Editing a minibinder against a VOC family protein

Our target is a VOC family protein from Actinomycetes, with this sequence: MILKTYARLWADDLTTALPLLERLTGKCPDLQFAFDEIELAAIGDFLVIAGPAEERARYAHATATVIVSDLDQARAALDEAGAEVTREESTSATGRFFYARHRGGVEAEYVEWKQEVRRQVLGA

We start from this 92-residue minibinder: SENLEAVERIMREAEEKAGGDPDAEFRIIRDLLFRFAASLPKKLKKALEKQILELQLEFAEVRDSASDEELREFFRRRAEKIKEALREAEAQ

Predicted complex (target, then binder):
């Protein structure tokens, strides 16, 4: 089950990107964290990916981050639909994830959050 | 050390600016700590970023049930954990 979908935005750094988004959404980031050489902030329906252009380019192929309740179930459904896993499952501080390209060429990140992260962002 | 003093200054500044609002205090701490992390060498930056994530998750778990006194103790305890993590990273 999809719990939340984020549109991805890219920026040089969060300090310059967040003020406009805070004003437009009326919200502060639900979650702000780092991964490798990038910093990320979940705010409203956006996931801001900030860092040096070369580093964030590694993630530029995907247009969305899709939070799912069960990553294995999502993988099975994607496989059955003919999607191609473009980055095999890995882990981060927030949970488990992989990337897949759907038929037609659209690529997305699929994430199952750790329970504590899910509670923080989704209110459980 | 200079890094430990910076953490203490950040915590005090956030408390003062928040004016007794623990949600504001949390957001100011998070913002200032990320800005501080951006100024650190890679090893220290990674240690601090891990601590900022843990602070976020723990705050969310305690926020609704904690008294004002418990929240003040929460911020005090997190400051000590952050300083310890920075000391350990500096030693390596």
């Amino acid at each position: 089950m999809i719990l939340k979908t984020y549109a991805r935005l890219w920026a040089d750094d969060l300090t310059t990107a967040l003020p406009l988004l805070e004003r437009l959404t009326g919200k502060c980031p639900d979650l702000q964290f780092a991964f490798d050489e990038i910093e990320l902030a979940a705010i409203g329906d956006f996931l801001v990916i900030a860092g040096p252009a070369e580093e964030r380019a590694r993630y530029a192929h995907a247009t969305a981050t899709v939070i799912v309740s069960d990553l294995d179930q999502a993988r099975a459904a994607l496989d059955e639909a003919g999607a191609e896993v473009t980055r095999e499952e890995s882990t981060s501080a927030t949970g488990r994830f992989f990337y897949a390209r759907h038929r037609g060429g659209v690529e997305a990140e699929y994430v199952e959050w750790k329970q504590e992260v899910r509670r923080q962002v989704l209110g459980a | 050390s200079e890094n430990l003093e910076a953490v203490e200054r950040i915590m005090r500044e956030a408390e003062e600016k928040a004016g007794g609002d623990p949600d504001a205090e949390f957001r100011i701490i998070r913002d200032l700590l990320f800005r501080f992390a951006a100024s650190l060498p890679k090893k220290l930056k990674k240690a601090l970023e891990k601590q900022i994530l843990e602070l976020q998750l723990e705050f969310a778990e305690v926020r609704d049930s904690a008294s004002d006194e418990e929240l003040r103790e929460f911020f005090r305890r997190r400051a000590e954990k952050i300083k310890e993590a920075l000391r350990e990273a500096e030693a390596q």

Every structure and outcome here is a computed prediction, not a laboratory measurement.

Round 1 makes the edit F34→K in the binder's second helix, where the phenylalanine rests against the target's Q32 and F33. The variant ranks worse than the parent sequence, our best design so far, and is dropped. It has no reliable placement on the target, but a charged, flexible lysine is probably a poor substitute for a flat, nonpolar ring.

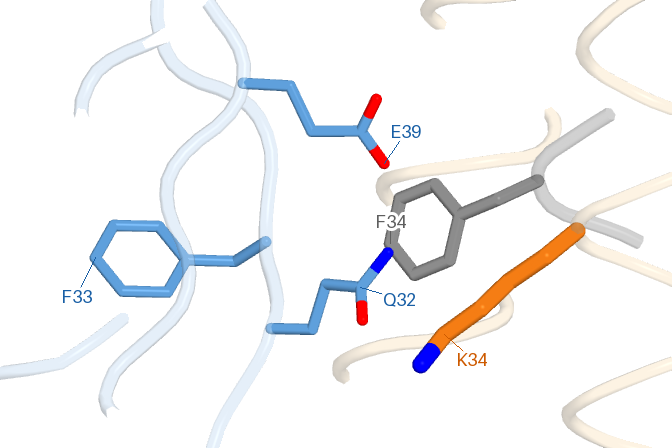
Binder edit F34→K, with the old side chain gray, the new one orange, and target Q32, F33 and E39 blue. In every panel, a dashed line is a polar contact in that particular model; only those that persist from model to model count as bonds in the text.

Round 2 tries Q56→M in the binder's third helix. This glutamine hydrogen-bonds to the backbone of target Q32. The result ranks worse, and we set it aside. The pose is uncertain, though chemistry suggests a reason: methionine is similar in size but lacks the amide that makes the bond.

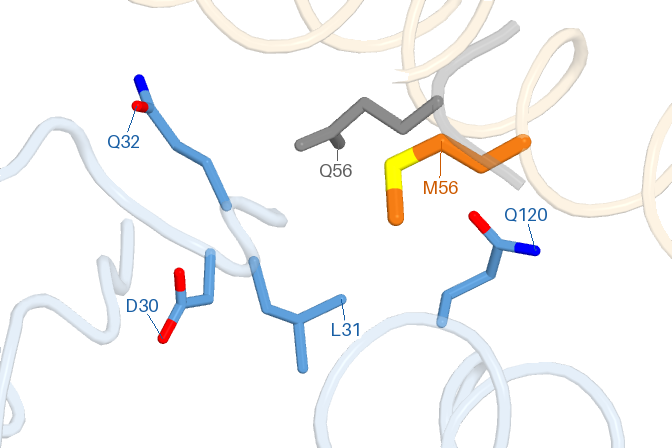
Binder edit Q56→M beside target D30, L31, Q32 and Q120.

Next door, binder L57 lies against E116 and V117 on a target helix, and round 3 makes L57→K. This ranks worse than the parent sequence. No dependable pose emerges; presumably the charge sits badly where leucine covered a nonpolar valine.

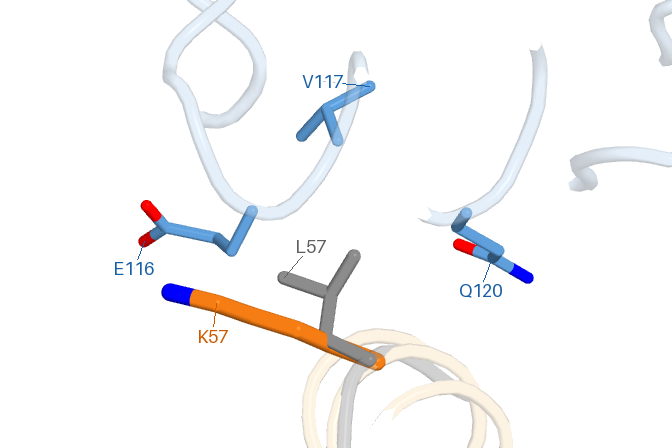
Binder edit L57→K, overlaid on the parent pose, with target E116, V117 and Q120.

Round 4 combines L53→R, Q56→M, A66→V and F74→L. Binder L53, in the third helix, touches target A93, and binder Q56 makes its backbone bond. The binder's A66, in a loop, and F74, in the fourth helix, have no lasting contact with the target. The combination ranks worse and is discarded. Its placement is unclear, and although Q56→M was unfavorable alone, we cannot divide the blame.

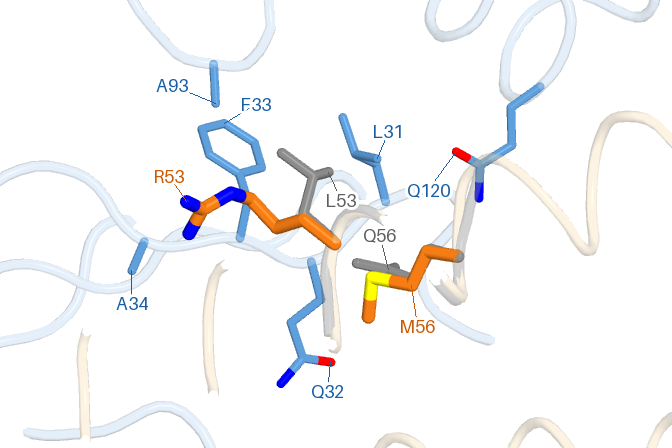
Binder edits Q56→M and L53→R, overlaid on the parent pose, near target Q32, F33 and A93.

Round 5 is E49→S. This third-helix glutamate leans on target A34, close to the like charge of target E39. Serine ranks worse, so glutamate stays. We have no trustworthy pose to inspect, but losing the longer side chain's packing may cost more than relieving the repulsion gains.

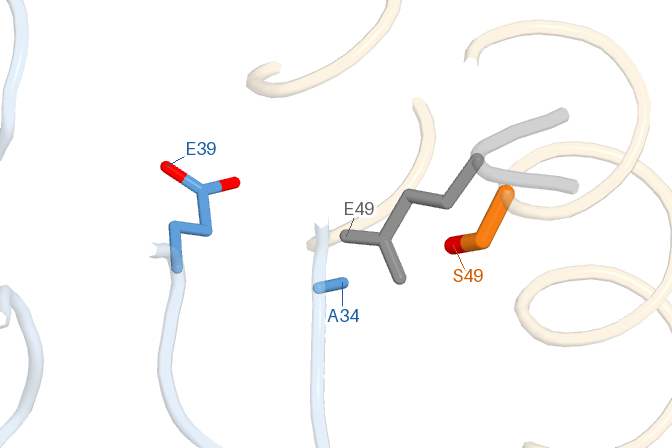
Binder edit E49→S with target A34 and E39.

Round 6 makes L53→F, at the leucine that touches target A93. The design ranks better and becomes the parent sequence. The phenylalanine keeps that contact and also reaches target F33, T94 and V117. Elsewhere, binder R30 now settles against target Q32, and binder Q56 against target L31. The larger ring seems to fill a space between a strand, a loop and a helix of the target that leucine only partly occupied.

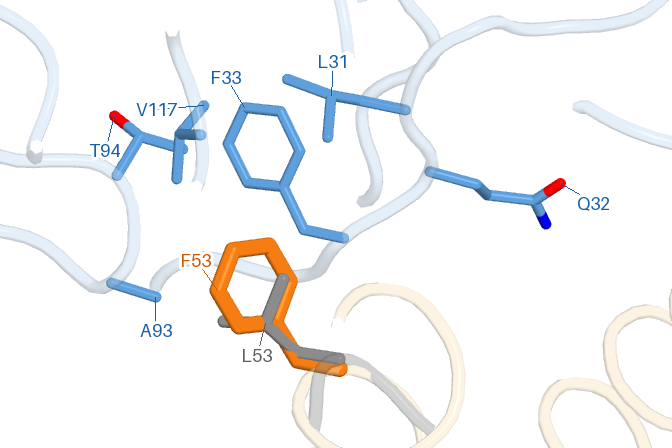
Binder edit L53→F among target F33, A93, T94 and V117.

Round 7 returns to the binder ring lying on target Q32 and F33, with F34→I. It ranks far worse, and we keep phenylalanine. The variant cannot be placed with confidence. Since both lysine and isoleucine lose ground here, being nonpolar is apparently not enough, and the ring's broad, flat shape probably matters.

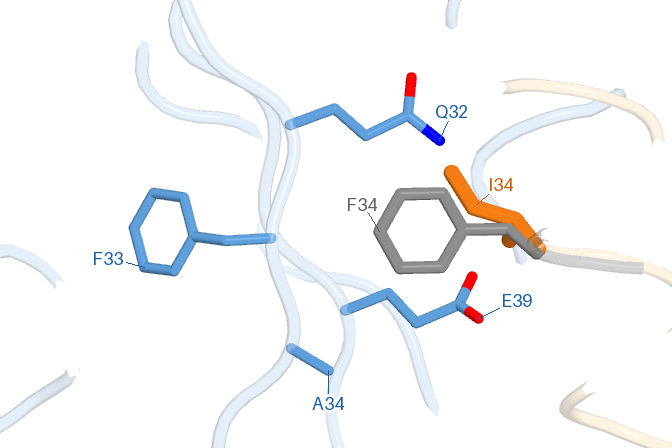
Binder edit F34→I, overlaid on the parent pose, with target Q32, F33, A34 and E39.

Round 8 brings R30→L, K42→N, F53→W and Q56→W. Binder R30, in the second helix, hydrogen-bonds to the backbone of target P29 and touches target Q32. Binder K42, in the third, forms a salt bridge with target E37. Binder F53 occupies its new niche, and binder Q56 holds target L31 and Q32. Together the edits rank far worse, and none is kept. The pose is unresolved. Lost polar bonds or crowding by the tryptophans could each be responsible.

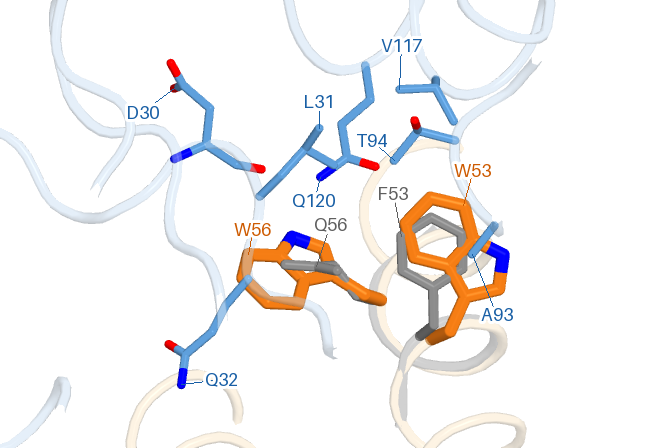
Binder edits F53→W and Q56→W, overlaid on the parent pose, near target L31, Q32, A93 and V117.

In round 9 the edit is K45→R, at a third-helix lysine that pairs with target E37 in the parent sequence. Arginine ranks better, and we carry it forward. The salt bridge remains, and neighboring binder K46 gains a hydrogen bond to the backbone of target D36. Arginine's longer reach and broader charged group may let the helix sit more comfortably against this acidic loop.

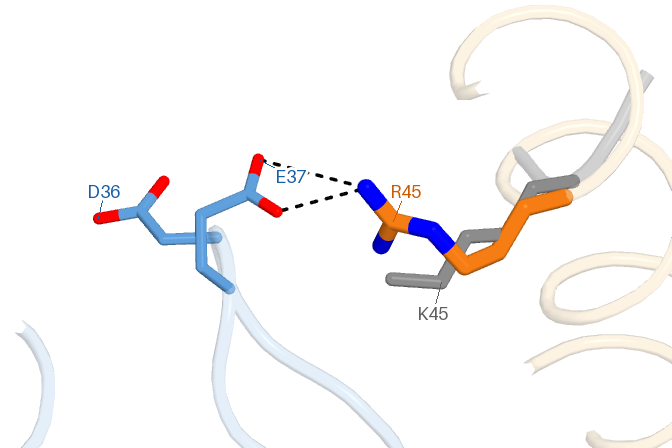
Binder edit K45→R beside target D36 and E37.

Round 10 combines R27→N and A38→K in the second helix with A60→G and V62→I in the third. Binder R27 touches target C28 and binder A60 touches target Q120, while the other two have no consistent partner. This set ranks better, and all four edits enter the parent sequence. Binder N27 still meets target C28. The new lysine only grazes target D13, T15 and E39, the glycine just brushes target Q120, and the isoleucine stays out of steady contact. Binder R30 and R35 gain packing against target P29 and T15 respectively, and binder E49 is no longer close to target E39. A small shift in seating may explain the gain, but no single edit can claim it.

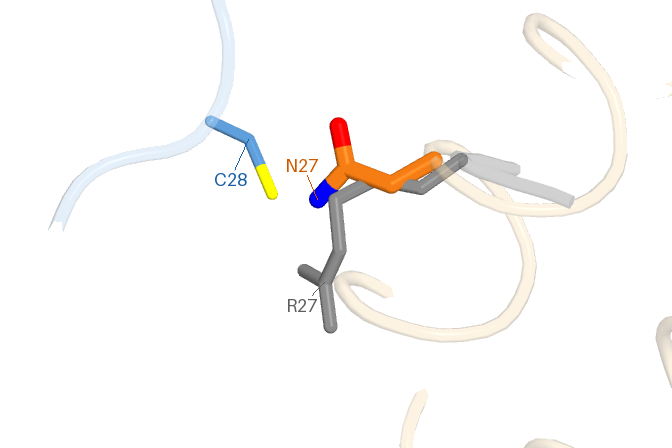
Binder edit R27→N next to target C28.

Round 11 makes L4→P in the binder's first helix, at a residue with no regular target contact. The ranking is essentially unchanged, so the parent sequence stands. Proline makes no steady contact either. It usually disrupts helices, but may be tolerated this near the start of the chain.

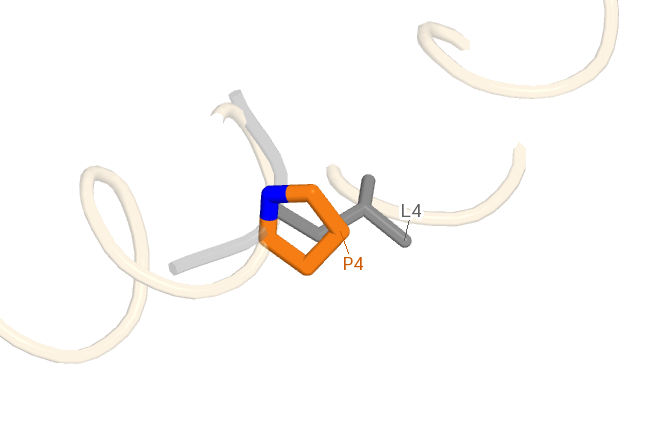
Binder edit L4→P, with no target residue near enough to draw.

Round 12 tries R30→D, at the arginine that bonds to the backbone of target P29 and lies against both that proline and target Q32. Aspartate ranks far worse and is rejected. No reliable pose is found. A short, negative side chain cannot donate a hydrogen bond to a backbone carbonyl as arginine can, which is a likely cause.

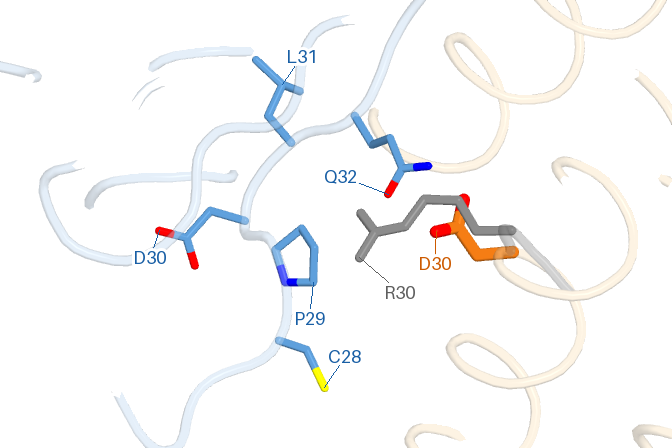
Binder edit R30→D along target residues C28 through Q32.

Round 13 is R35→Q, where the second-helix arginine touches target T15. The two designs rank about the same, and we retain arginine. Glutamine makes the same contact, which suggests that it does not depend on a positive charge.

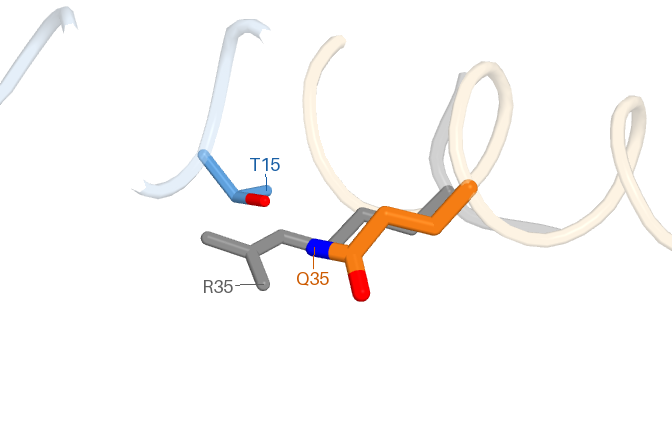
Binder edit R35→Q beside target T15.

Round 14 groups N27→M, F34→K, K46→Y and Q56→L. On the target, the asparagine touches C28, the phenylalanine covers Q32 and F33, the lysine bonds to the D36 backbone, and the glutamine engages L31 and Q32. The variant ranks far worse and goes no further. Its placement is uncertain. F34→K was already unfavorable alone, and leucine cannot make glutamine's hydrogen bond, but the individual effects are not separable.

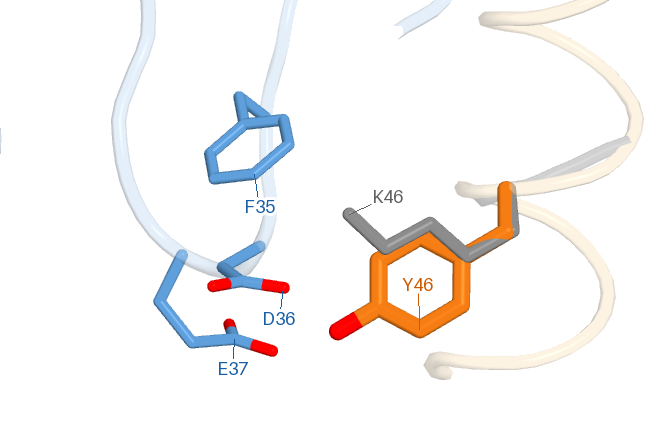
Binder edit K46→Y, overlaid on the parent pose, with target F35, D36 and E37.

Round 15 makes R30→H, again at the arginine spanning target P29 and Q32. It ranks far worse than the parent sequence. Histidine still touches target Q32 but loses both the bond and the packing at target P29, and binder N27 comes away from target C28. The ring is probably too short to reach across as arginine does.

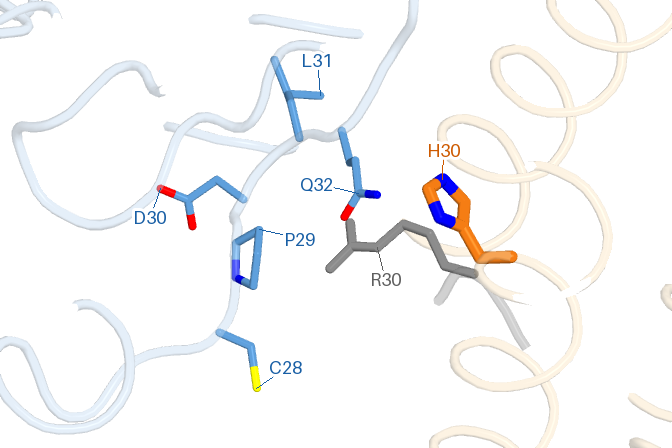
Binder edit R30→H with target C28, P29 and Q32.

Round 16 tries F53→R, at the ring that now sits against target F33, A93 and T94. The design ranks far worse, so phenylalanine remains. Without a dependable pose we can only infer why: arginine brings a charge into a largely nonpolar niche.

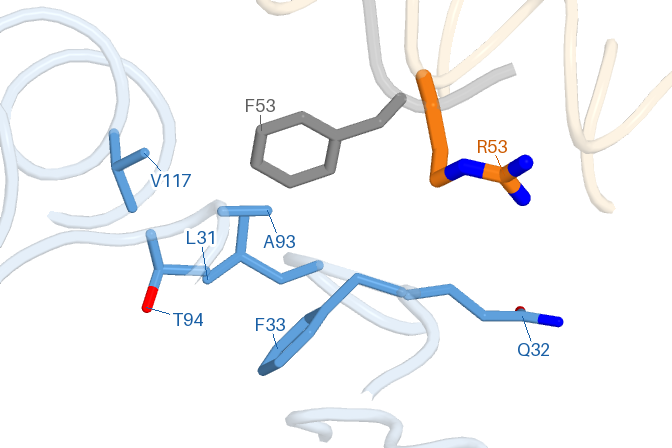
Binder edit F53→R among target F33, A93, T94 and V117.

Round 17 combines F34→Y, K42→T, R45→H and E61→D. Binder F34 covers target Q32 and F33, binder K42 and R45 pair with target E37, and binder E61, in the third helix, pairs with target R119. This group ranks far worse and is dropped. There is no clear pose to read. Shortening the salt-bridging side chains could explain the loss, as could the added hydroxyl, so we cannot judge tyrosine by itself.

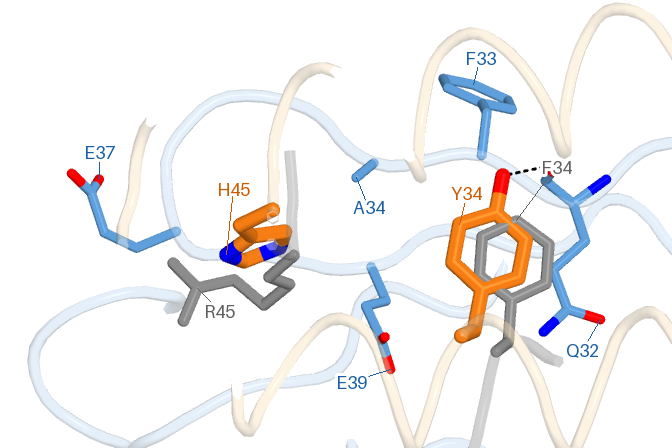
Binder edits F34→Y and R45→H near target Q32, F33 and E37.

Round 18 makes R30→V, replacing the arginine that holds target P29 and Q32. Valine ranks far worse and is not kept. It scarcely reaches target Q32, and the backbone bond is gone. Binder K38 gains a salt bridge with target D13 and contact with target E39, while binder E49 again approaches that glutamate's like charge. The binder seems to shift without its arginine, and the new contacts apparently do not compensate.

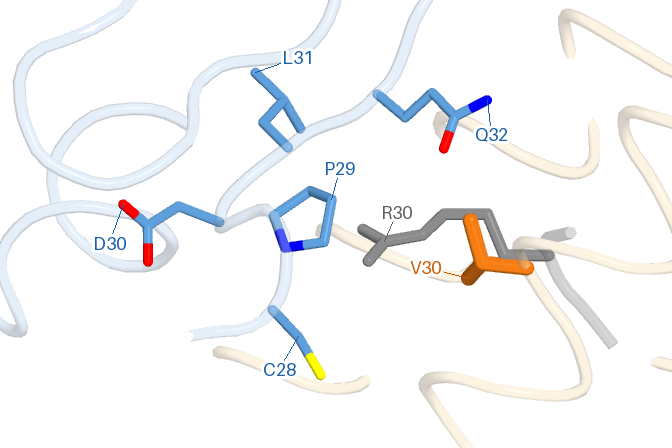
Binder edit R30→V along target residues C28 through Q32.

The best design is therefore the one from round 10, carrying R27→N, A38→K, K45→R, L53→F, A60→G and V62→I. It ranks far better than the start, and its interface is predicted with confidence. Here is its sequence: SENLEAVERIMREAEEKAGGDPDAEFNIIRDLLFRFAKSLPKKLRKALEKQIFELQLEFGEIRDSASDEELREFFRRRAEKIKEALREAEAQ

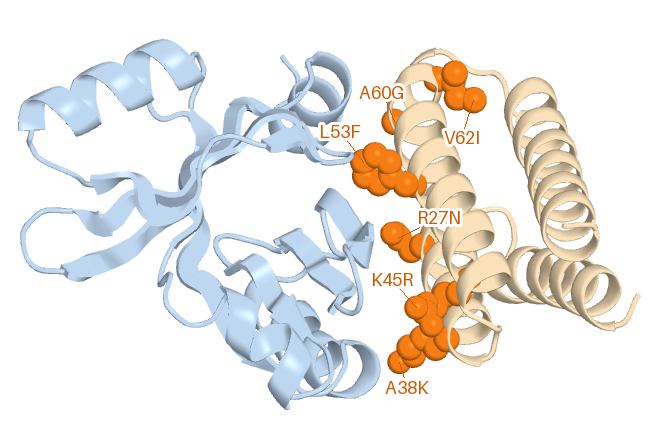
The whole final complex, with the target pale blue, the binder pale orange, and side chains that differ from the start as orange spheres.

So what does this target want from a binder? The predictions favor phenylalanine at binder positions 34 and 53, the first over target Q32 and F33, the second among target F33, A93 and T94. They also favor side chains that hydrogen-bond to the target's backbone: arginine at binder position 30 for target P29, and glutamine at binder position 56 for target Q32.

Around that center, the favored design meets the target's acidic D36 and E37 loop with binder K42, R45 and K46, and arginine is preferred to lysine at 45. It keeps binder E49 against target A34, nonpolar binder L57 against target V117, and binder E61 paired with target R119. Binder positions 4 and 35 each tolerate the one alternative tried.

For predicted binding, avoid putting a positive charge at binder positions 34, 53 or 57, trading the ring at 34 for a branched side chain, shortening the side chains at 30 or 49, or giving up the amide at 56.